The target is Xre, a helix-turn-helix transcriptional regulator from Pseudomonadota: MPRKTDIQAIFQHRLKAARERKSLSQKQLGIQAGMDPFVASTRINRYELGVHQPDLATVQRLADVLEVPTAYLFAGDERLARVILAFDQLSATEKDLLLKKLEAR

The starting binder is a nanobody (VHH): EVQLVESGGGVVQPGGSLRLSCAASGFNFSSKSMSWVRQAPGKGPEWVSRITYRSYLTYYADSVKGRFTISRDNSKNTLYLQMNSLRPEDTALYYCARWRGGKPPSISSSQGTLVTVSS

Folding the sequences together gives this model.
Amino acid sequence: MPRKTDIQAIFQHRLKAARERKSLSQKQLGIQAGMDPFVASTRINRYELGVHQPDLATVQRLADVLEVPTAYLFAGDERLARVILAFDQLSATEKDLLLKKLEAR
Amino acid sequence: EVQLVESGGGVVQPGGSLRLSCAASGFNFSSKSMSWVRQAPGKGPEWVSRITYRSYLTYYADSVKGRFTISRDNSKNTLYLQMNSLRPEDTALYYCARWRGGKPPSISSSQGTLVTVSS
């Protein structure tokens, strides 16, 4: 029998949050991630409810459409999730400077 | 400040081609999904194409699929639209914009570049 895990619940939460942040409907997200328009809404809804699990390729396409790193979708720590999103928006130079500060601790 | 400067428009016969460019400054271009929007005379803005920043996935309005190709060069902070097999109905003022997700297209801070397709 399938069991839900913390990582499955994290994914459900983050997927829905990222979709809503982009003002995308479930149908819009599915279509943009390459799903058949006839089933797009149903598939996204099932992912958000935890009824079905996407494969890794599908997760990557969803993350790209949502403009989040794939790692964000699995970050259980809320501060880590926020760091992942903020880091992604930095320039290469800004990323390097931040890493120097963090790694020097 | 954010600046988007379009170029490459002109007058072309039906069946012709043009390549539009959009020079971006004042924001982190490489971390933003970008789109092309056009506005024909007397009409509201119409979304044309989009490219994502992470995997460079491309999307097109049905009216331009197979004829237009969007691309980007992050090293030059430049967005492109290759337009082939142009038709009179492609006549419009073309704008680049940062993608707004599920929100309607908006023409905000640019002059656009005029494309006229006529015999």
């Amino acid at each position: 029998m399938p069991r839900k895990t913390d990582i499955q619940a994290i994914f459900q939460h983050r997927l829905k949050a990222a979709r809503e942040r982009k003002s995308l409907s479930q149908k819009q997200l599915g279509i943009q991630a390459g799903m058949d328009p006839f089933v797009a809404s149903t598939r996204i809804n099932r992912y958000e409810l935890g009824v079905h699990q996407p494969d890794l390729a599908t997760v990557q396409r969803l993350a790209d459409v949502l403009e989040v790193p794939t790692a964000y979708l699995f970050a259980g720590d809320e501060r880590l999730a926020r760091v992942i999103l903020a880091f992604d928006q930095l320039s290469a130079t800004e990323k390097d400077l931040l890493l120097k500060k963090l790694e020097a601790r | 400040e954010v600046q988007l400067v379009e170029s490459g428009g002109g007058v072309v016969q039906p069946g012709g081609s043009l390549r539009l460019s959009c020079a971006a400054s004042g924001f982190n271009f490489s971390s933003k999904s970008m789109s092309w929007v056009r506005q024909a005379p007397g009409k509201g803005p119409e979304w044309v194409s989009r490219i994502t920043y992470r995997s460079y996935l491309t999307y097109y309005a049905d009216s331009v699929k197979g004829r237009f190709t969007i691309s980007r060069d992050n090293s030059k902070n430049t967005l492109y639209l290759q337009m082939n097999s142009l038709r009179p109905e492609d006549t419009a003022l073309y704008y680049c914009a940062r993608w707004r997700g599920g929100k309607p297209p908006s023409i905000s801070s640019s002059q656009g570049t005029l494309v006229t397709v006529s015999s």

The site spans helices and loops around target residues K22 to L24, Q32, Q60 to P69, D88 and Q89, and includes the acidic D64 and E67. Numbering runs sequentially along each chain, with no antibody scheme. Every structure and outcome here is computed, and none comes from an experiment.

Each candidate is built on the best design so far, called the baseline, and compared with it. Replacements are always in the binder.

## Candidate 1: K32S

Q: What is the verdict on K32S: tighter, looser or the same predicted binding?

A: Looser. Binder K32 hydrogen bonds to target Q89, and with serine there is no reliable model of the complex. The shorter side chain may be unable to reach that partner.

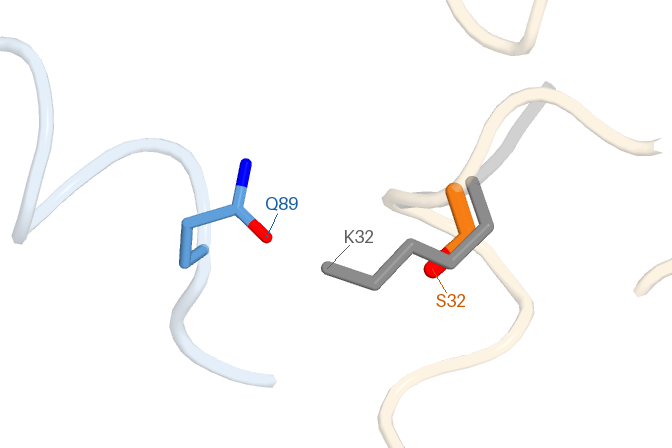
K32S beside target Q89, with the old side chain gray, the new one orange and the target blue. Here and below, any dashes link polar atoms that lie close in one sampled model; the description keeps to bonds found in a majority of the models.

## Candidate 2: T52K

Q: In which direction does T52K push predicted binding?

A: Sharply downward. Binder T52 rests against target D64 and hydrogen bonds to it, while the lysine version finds no convincing fit. Lysine's charge suits an aspartate, so its length is the likelier problem.

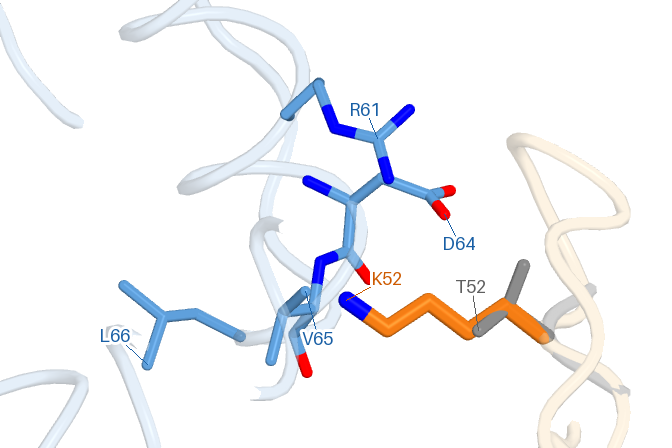
T52K laid onto the baseline pose, with target R61, D64, V65 and L66.

## Candidate 3: G101Y

Q: Should G101Y be avoided?

A: Yes, predicted binding drops steeply. Binder G101 only grazes target K22 and L24, and tyrosine leaves the binder's placement uncertain. The loop may need glycine's flexibility or lack room for a ring.

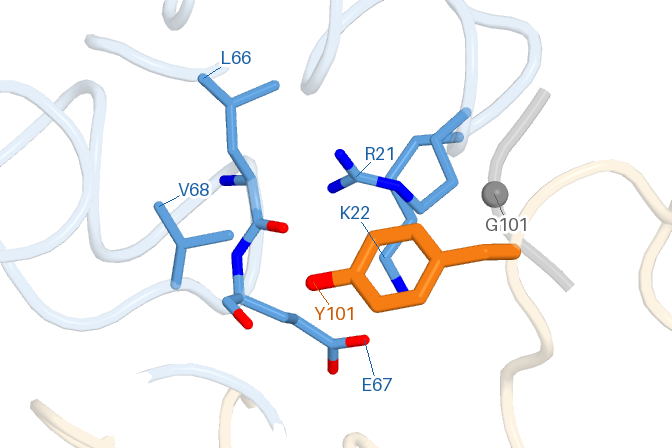
G101Y laid onto the baseline pose, with target R21, K22, L66, E67 and V68.

## Candidate 4: R54F+S55R

Q: Is R54F+S55R expected to bind tighter, looser or the same?

A: Much looser. Binder R54 lies against target P69 and forms a salt bridge with target D88, while binder S55 brushes target D64. The candidate has no dependable pose. Losing the charge pair could hurt, as could added bulk at 55, but the effects cannot be separated.

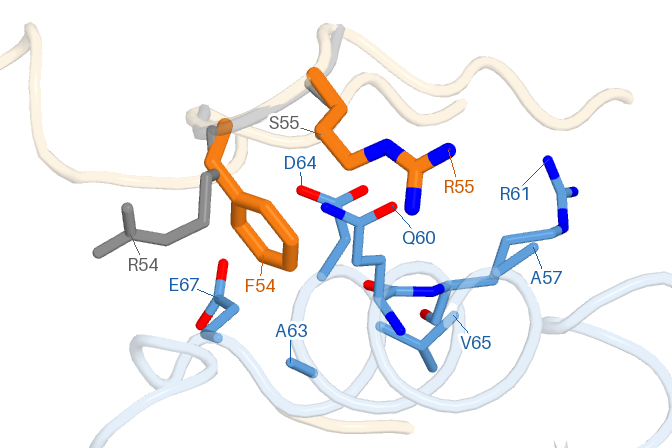
R54F+S55R laid onto the baseline pose, with target residues including Q60, R61, D64 and E67.

## Candidate 5: G102Q

Q: Which way does G102Q move modelled binding?

A: Downward. Binder G102 hydrogen bonds to target K22, backbone to backbone, and glutamine yields no trustworthy arrangement. Glycine probably allows the loop shape that brings the backbones together.

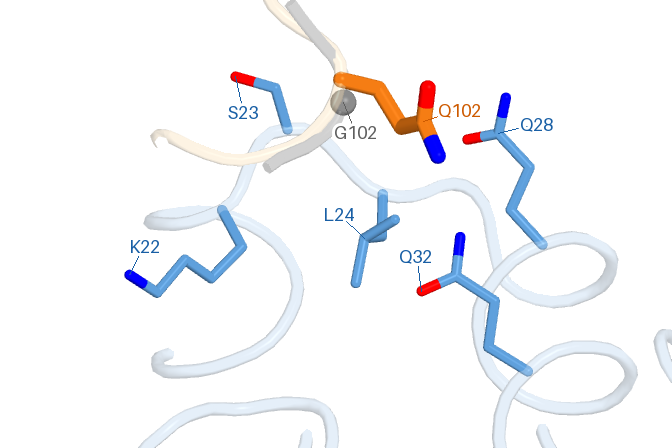
G102Q with target K22, S23, L24, Q28 and Q32.

## Candidate 6: Y53R

Q: Is Y53R a replacement to avoid?

A: No, it boosts predicted binding. Binder Y53 sits against target E67 and hydrogen bonds to target D88. Arginine keeps the E67 contact and forms a salt bridge with D88, so its positive charge plausibly suits this acidic patch better.

Nearby, binder R54 gives up its own bridge to D88 and its contact with target P69, and binder K32 loses its bond to target Q89. Binder N28 gains a hydrogen bond to the D88 backbone, while binder Y56 settles against target D64 and bonds to it through its own backbone. Y53R joins the baseline.

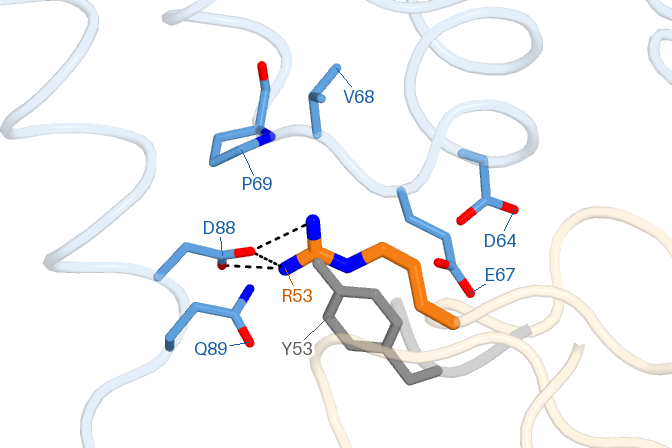
Y53R with target D64, E67, V68, P69, D88 and Q89.

## Candidate 7: T52Q+R54L

Q: What is the prediction for T52Q+R54L: tighter, looser or the same?

A: Looser. Binder Q52 only skims target D64 and V65, losing threonine's hydrogen bond and close fit with D64. Binder position 54 trades a backbone hydrogen bond to D64 for leucine packing.

Binder R53 gains a salt bridge to D64 and a bond to the target V68 backbone, but binder Y56 loses its D64 bond and binder Y59 its packing with target Q32. Poorer hydrogen bonding around D64 may explain the decline.

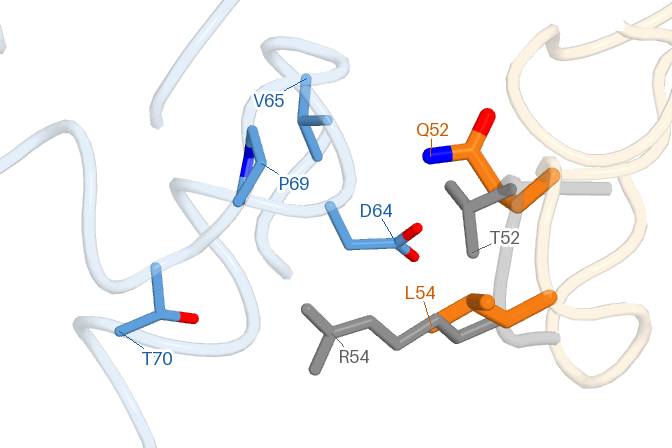
T52Q+R54L with target D64, V65, P69 and T70.

## Candidate 8: S33G+T52S

Q: In which direction does S33G+T52S push computed binding?

A: Downward. Binder G33 keeps the backbone hydrogen bond to target E67 but lacks serine's side-chain bond. Binder S52 still bonds to target D64, without threonine's packing, and binder Y56 loses its backbone bond there. Either trimmed side chain could be responsible.

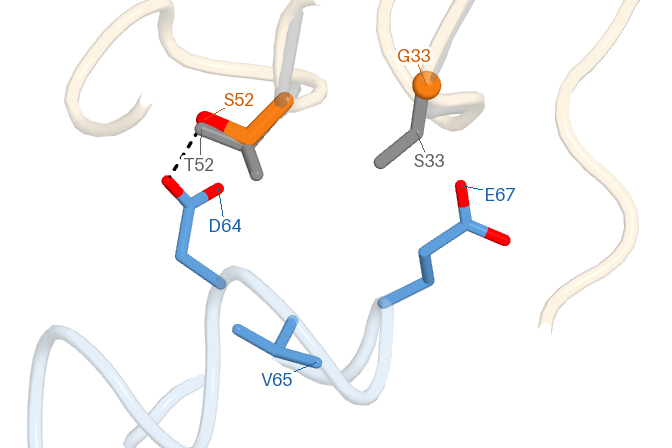
S33G+T52S with target D64, V65 and E67.

## Candidate 9: R50Y+Y56L

Q: Should R50Y+Y56L be avoided?

A: Yes, expected binding falls a long way. In the baseline, binder R50 hydrogen bonds to target Q32, and binder Y56 lies against target Q60 and D64, with a backbone bond to the latter. The candidate cannot be placed reliably, and this pair alone does not show which replacement is costly.

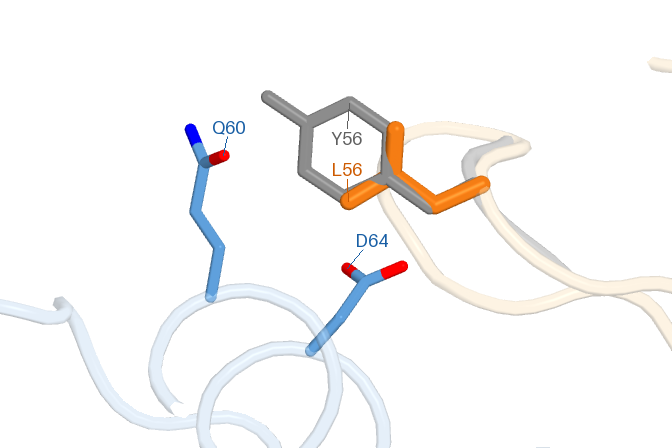
The Y56L replacement with target Q60 and D64.

## Candidate 10: S31T+R54S

Q: Does S31T+R54S make predicted binding tighter, looser or the same?

A: Tighter. Binder position 31 exchanges a hydrogen bond to target Q89 for packing against target D88. Binder S54 keeps the backbone bond to target D64 and adds one from its hydroxyl, a good partner for a carboxylate. Binder Y56 loses its backbone bond to D64. Neither replacement can take sole credit, and both enter the baseline.

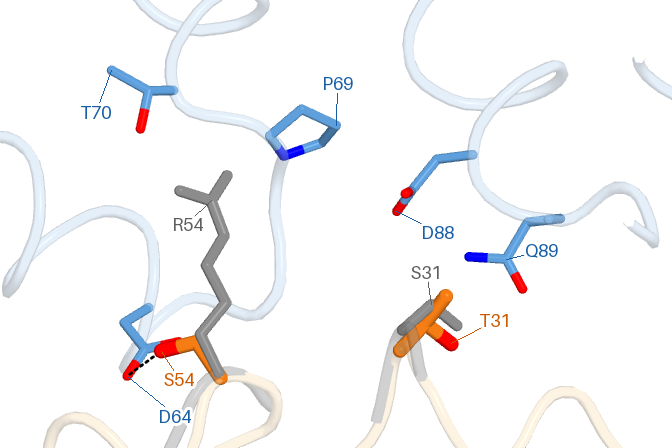
S31T+R54S with target D64, P69, T70, D88 and Q89.

## Candidate 11: T52K

Q: Which way does T52K push predicted binding on the updated baseline?

A: Far downward again. Binder T52 still nestles against target D64 and hydrogen bonds to it, and lysine again gives no credible complex. The repeat suggests a space too tight for a long side chain.

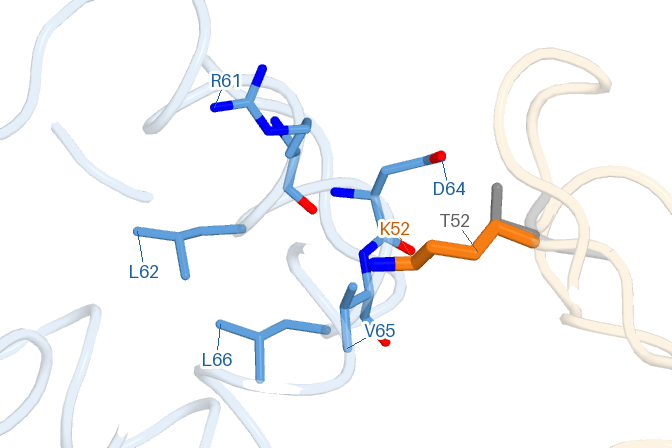
T52K laid onto the baseline pose, with target R61, L62, D64, V65 and L66.

## Candidate 12: Y56L

Q: Should Y56L on its own be avoided?

A: No, it strengthens modelled binding. By now binder Y56 has only glancing contact with target Q60 and D64. Leucine fits against both and against target R61, and binder W99 gains contact with target Q32. A compact, branched side chain may sit better on the carbon-rich parts of these polar residues.

Y56L is carried forward. This points to R50Y as the trouble in candidate 9, although the baseline differs.

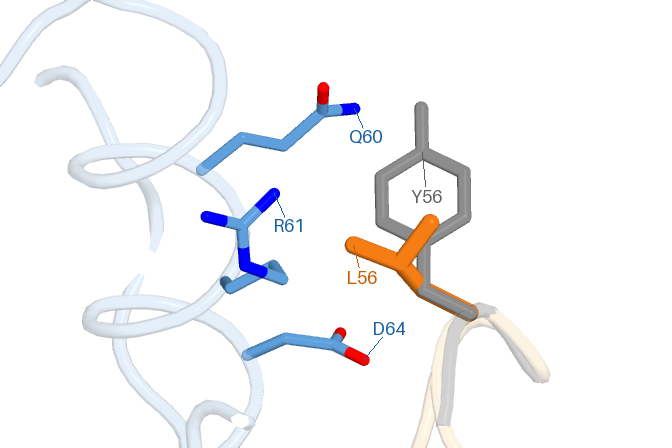
Y56L with target Q60, R61 and D64.

## Candidate 13: R50D+Y59W

Q: What is the verdict on R50D+Y59W: tighter, looser or the same computed binding?

A: Much looser. Binder D50 loses arginine's hydrogen bond to target Q32 and makes no lasting contact. Binder W59 still leans on Q32 but lacks tyrosine's bond to its backbone. Binder G102 also loses its bond to target K22, while binder R53 gains one to the target E67 backbone. The lost bonding at Q32 is a likely cause, with either replacement potentially contributing.

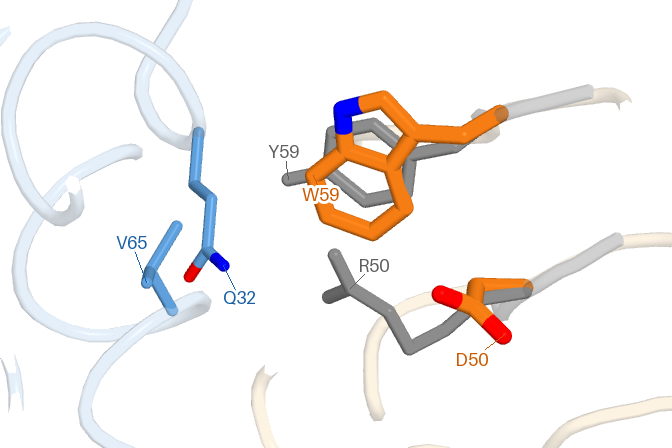
R50D+Y59W with target Q32 and V65.

## Candidate 14: R50W

Q: In which direction does R50W send predicted binding?

A: Steeply downward. Tryptophan presses against target Q32 without arginine's hydrogen bond. Binder L57 gains contact with target A33, but binder W99 loses its packing with target L24 and V65, and binder N28 its bond to the target D88 backbone. Bulk seems a poor substitute for a long, flexible hydrogen bond donor.

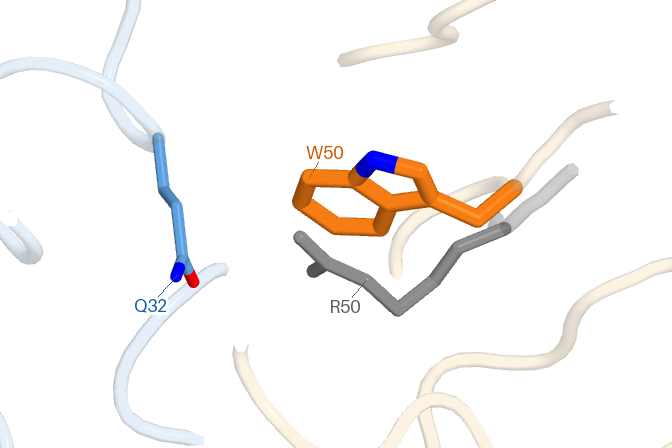
R50W with target Q32.

## Candidate 15: S33K

Q: Is S33K one to avoid?

A: Yes, modelled binding drops sharply. Binder S33 hydrogen bonds through its backbone to target E67, and the lysine version has no well-defined pose. As at position 52, crowding may outweigh an attractive charge.

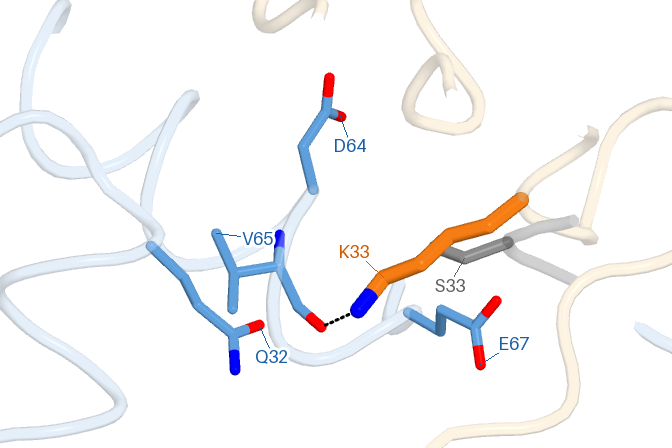
S33K with target Q32, D64, V65 and E67.

## Candidate 16: G102S

Q: Is G102S predicted to bind tighter, looser or the same?

A: Looser. Glycine's backbone bond to target K22 gives way to a serine hydrogen bond to the backbone of target S23, and binder W99 gains contact with target E67. These gains apparently do not make up for the original backbone pairing.

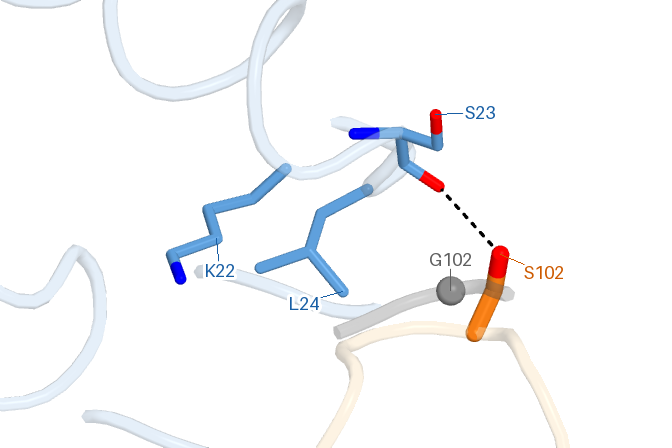
G102S with target K22, S23 and L24.

## Candidate 17: L57D

Q: Which way does L57D push expected binding?

A: Far downward. Binder L57 rests on target R61, and aspartate leaves the complex without a reliable model. Although an acid could pair with arginine, this spot seems to favor nonpolar contact, and nearby target D64 may repel the new charge.

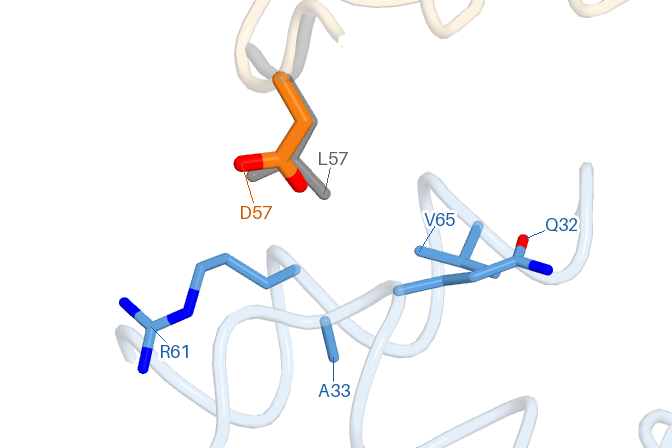
L57D laid onto the baseline pose, with target Q32, A33, R61 and V65.

## What Xre wants from a binder

The best design is candidate 12, carrying S31T+Y53R+R54S+Y56L. It has a confidently modelled interface and is predicted to bind far better than the start.

Its sequence is: EVQLVESGGGVVQPGGSLRLSCAASGFNFSTKSMSWVRQAPGKGPEWVSRITRSSLLTYYADSVKGRFTISRDNSKNTLYLQMNSLRPEDTALYYCARWRGGKPPSISSSQGTLVTVSS

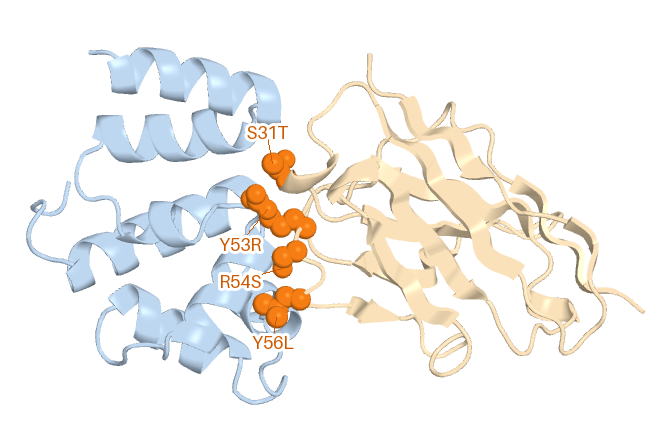
The whole final complex, with the target pale blue, the binder pale orange and side chains that differ from the start as orange spheres.

The predictions favor arginine at binder position 53, paired with target D88, and small hydroxyl side chains facing target D64: threonine at 52 and serine at 54. Binder N28 and T31 hold target D88 and Q89, though the benefit of T31 cannot be separated from that of S54. Leucines at binder positions 56 and 57 supply packing along the target helix around R61.

Around target Q32, the models favor keeping the hydrogen bonds from binder R50 and Y59. Binder W99, never replaced here, spreads across target K22, L24, Q32 and V65, and glycine fares best among the residues tried at binder positions 101 and 102.

The predictions argue against lysine at binder positions 33 and 52, aromatic or acidic residues at 50, aspartate at 57 and, at least in the starting design, serine at 32. An opposite charge nearby is not enough on this target: a side chain apparently has to fit its space before its charge can help.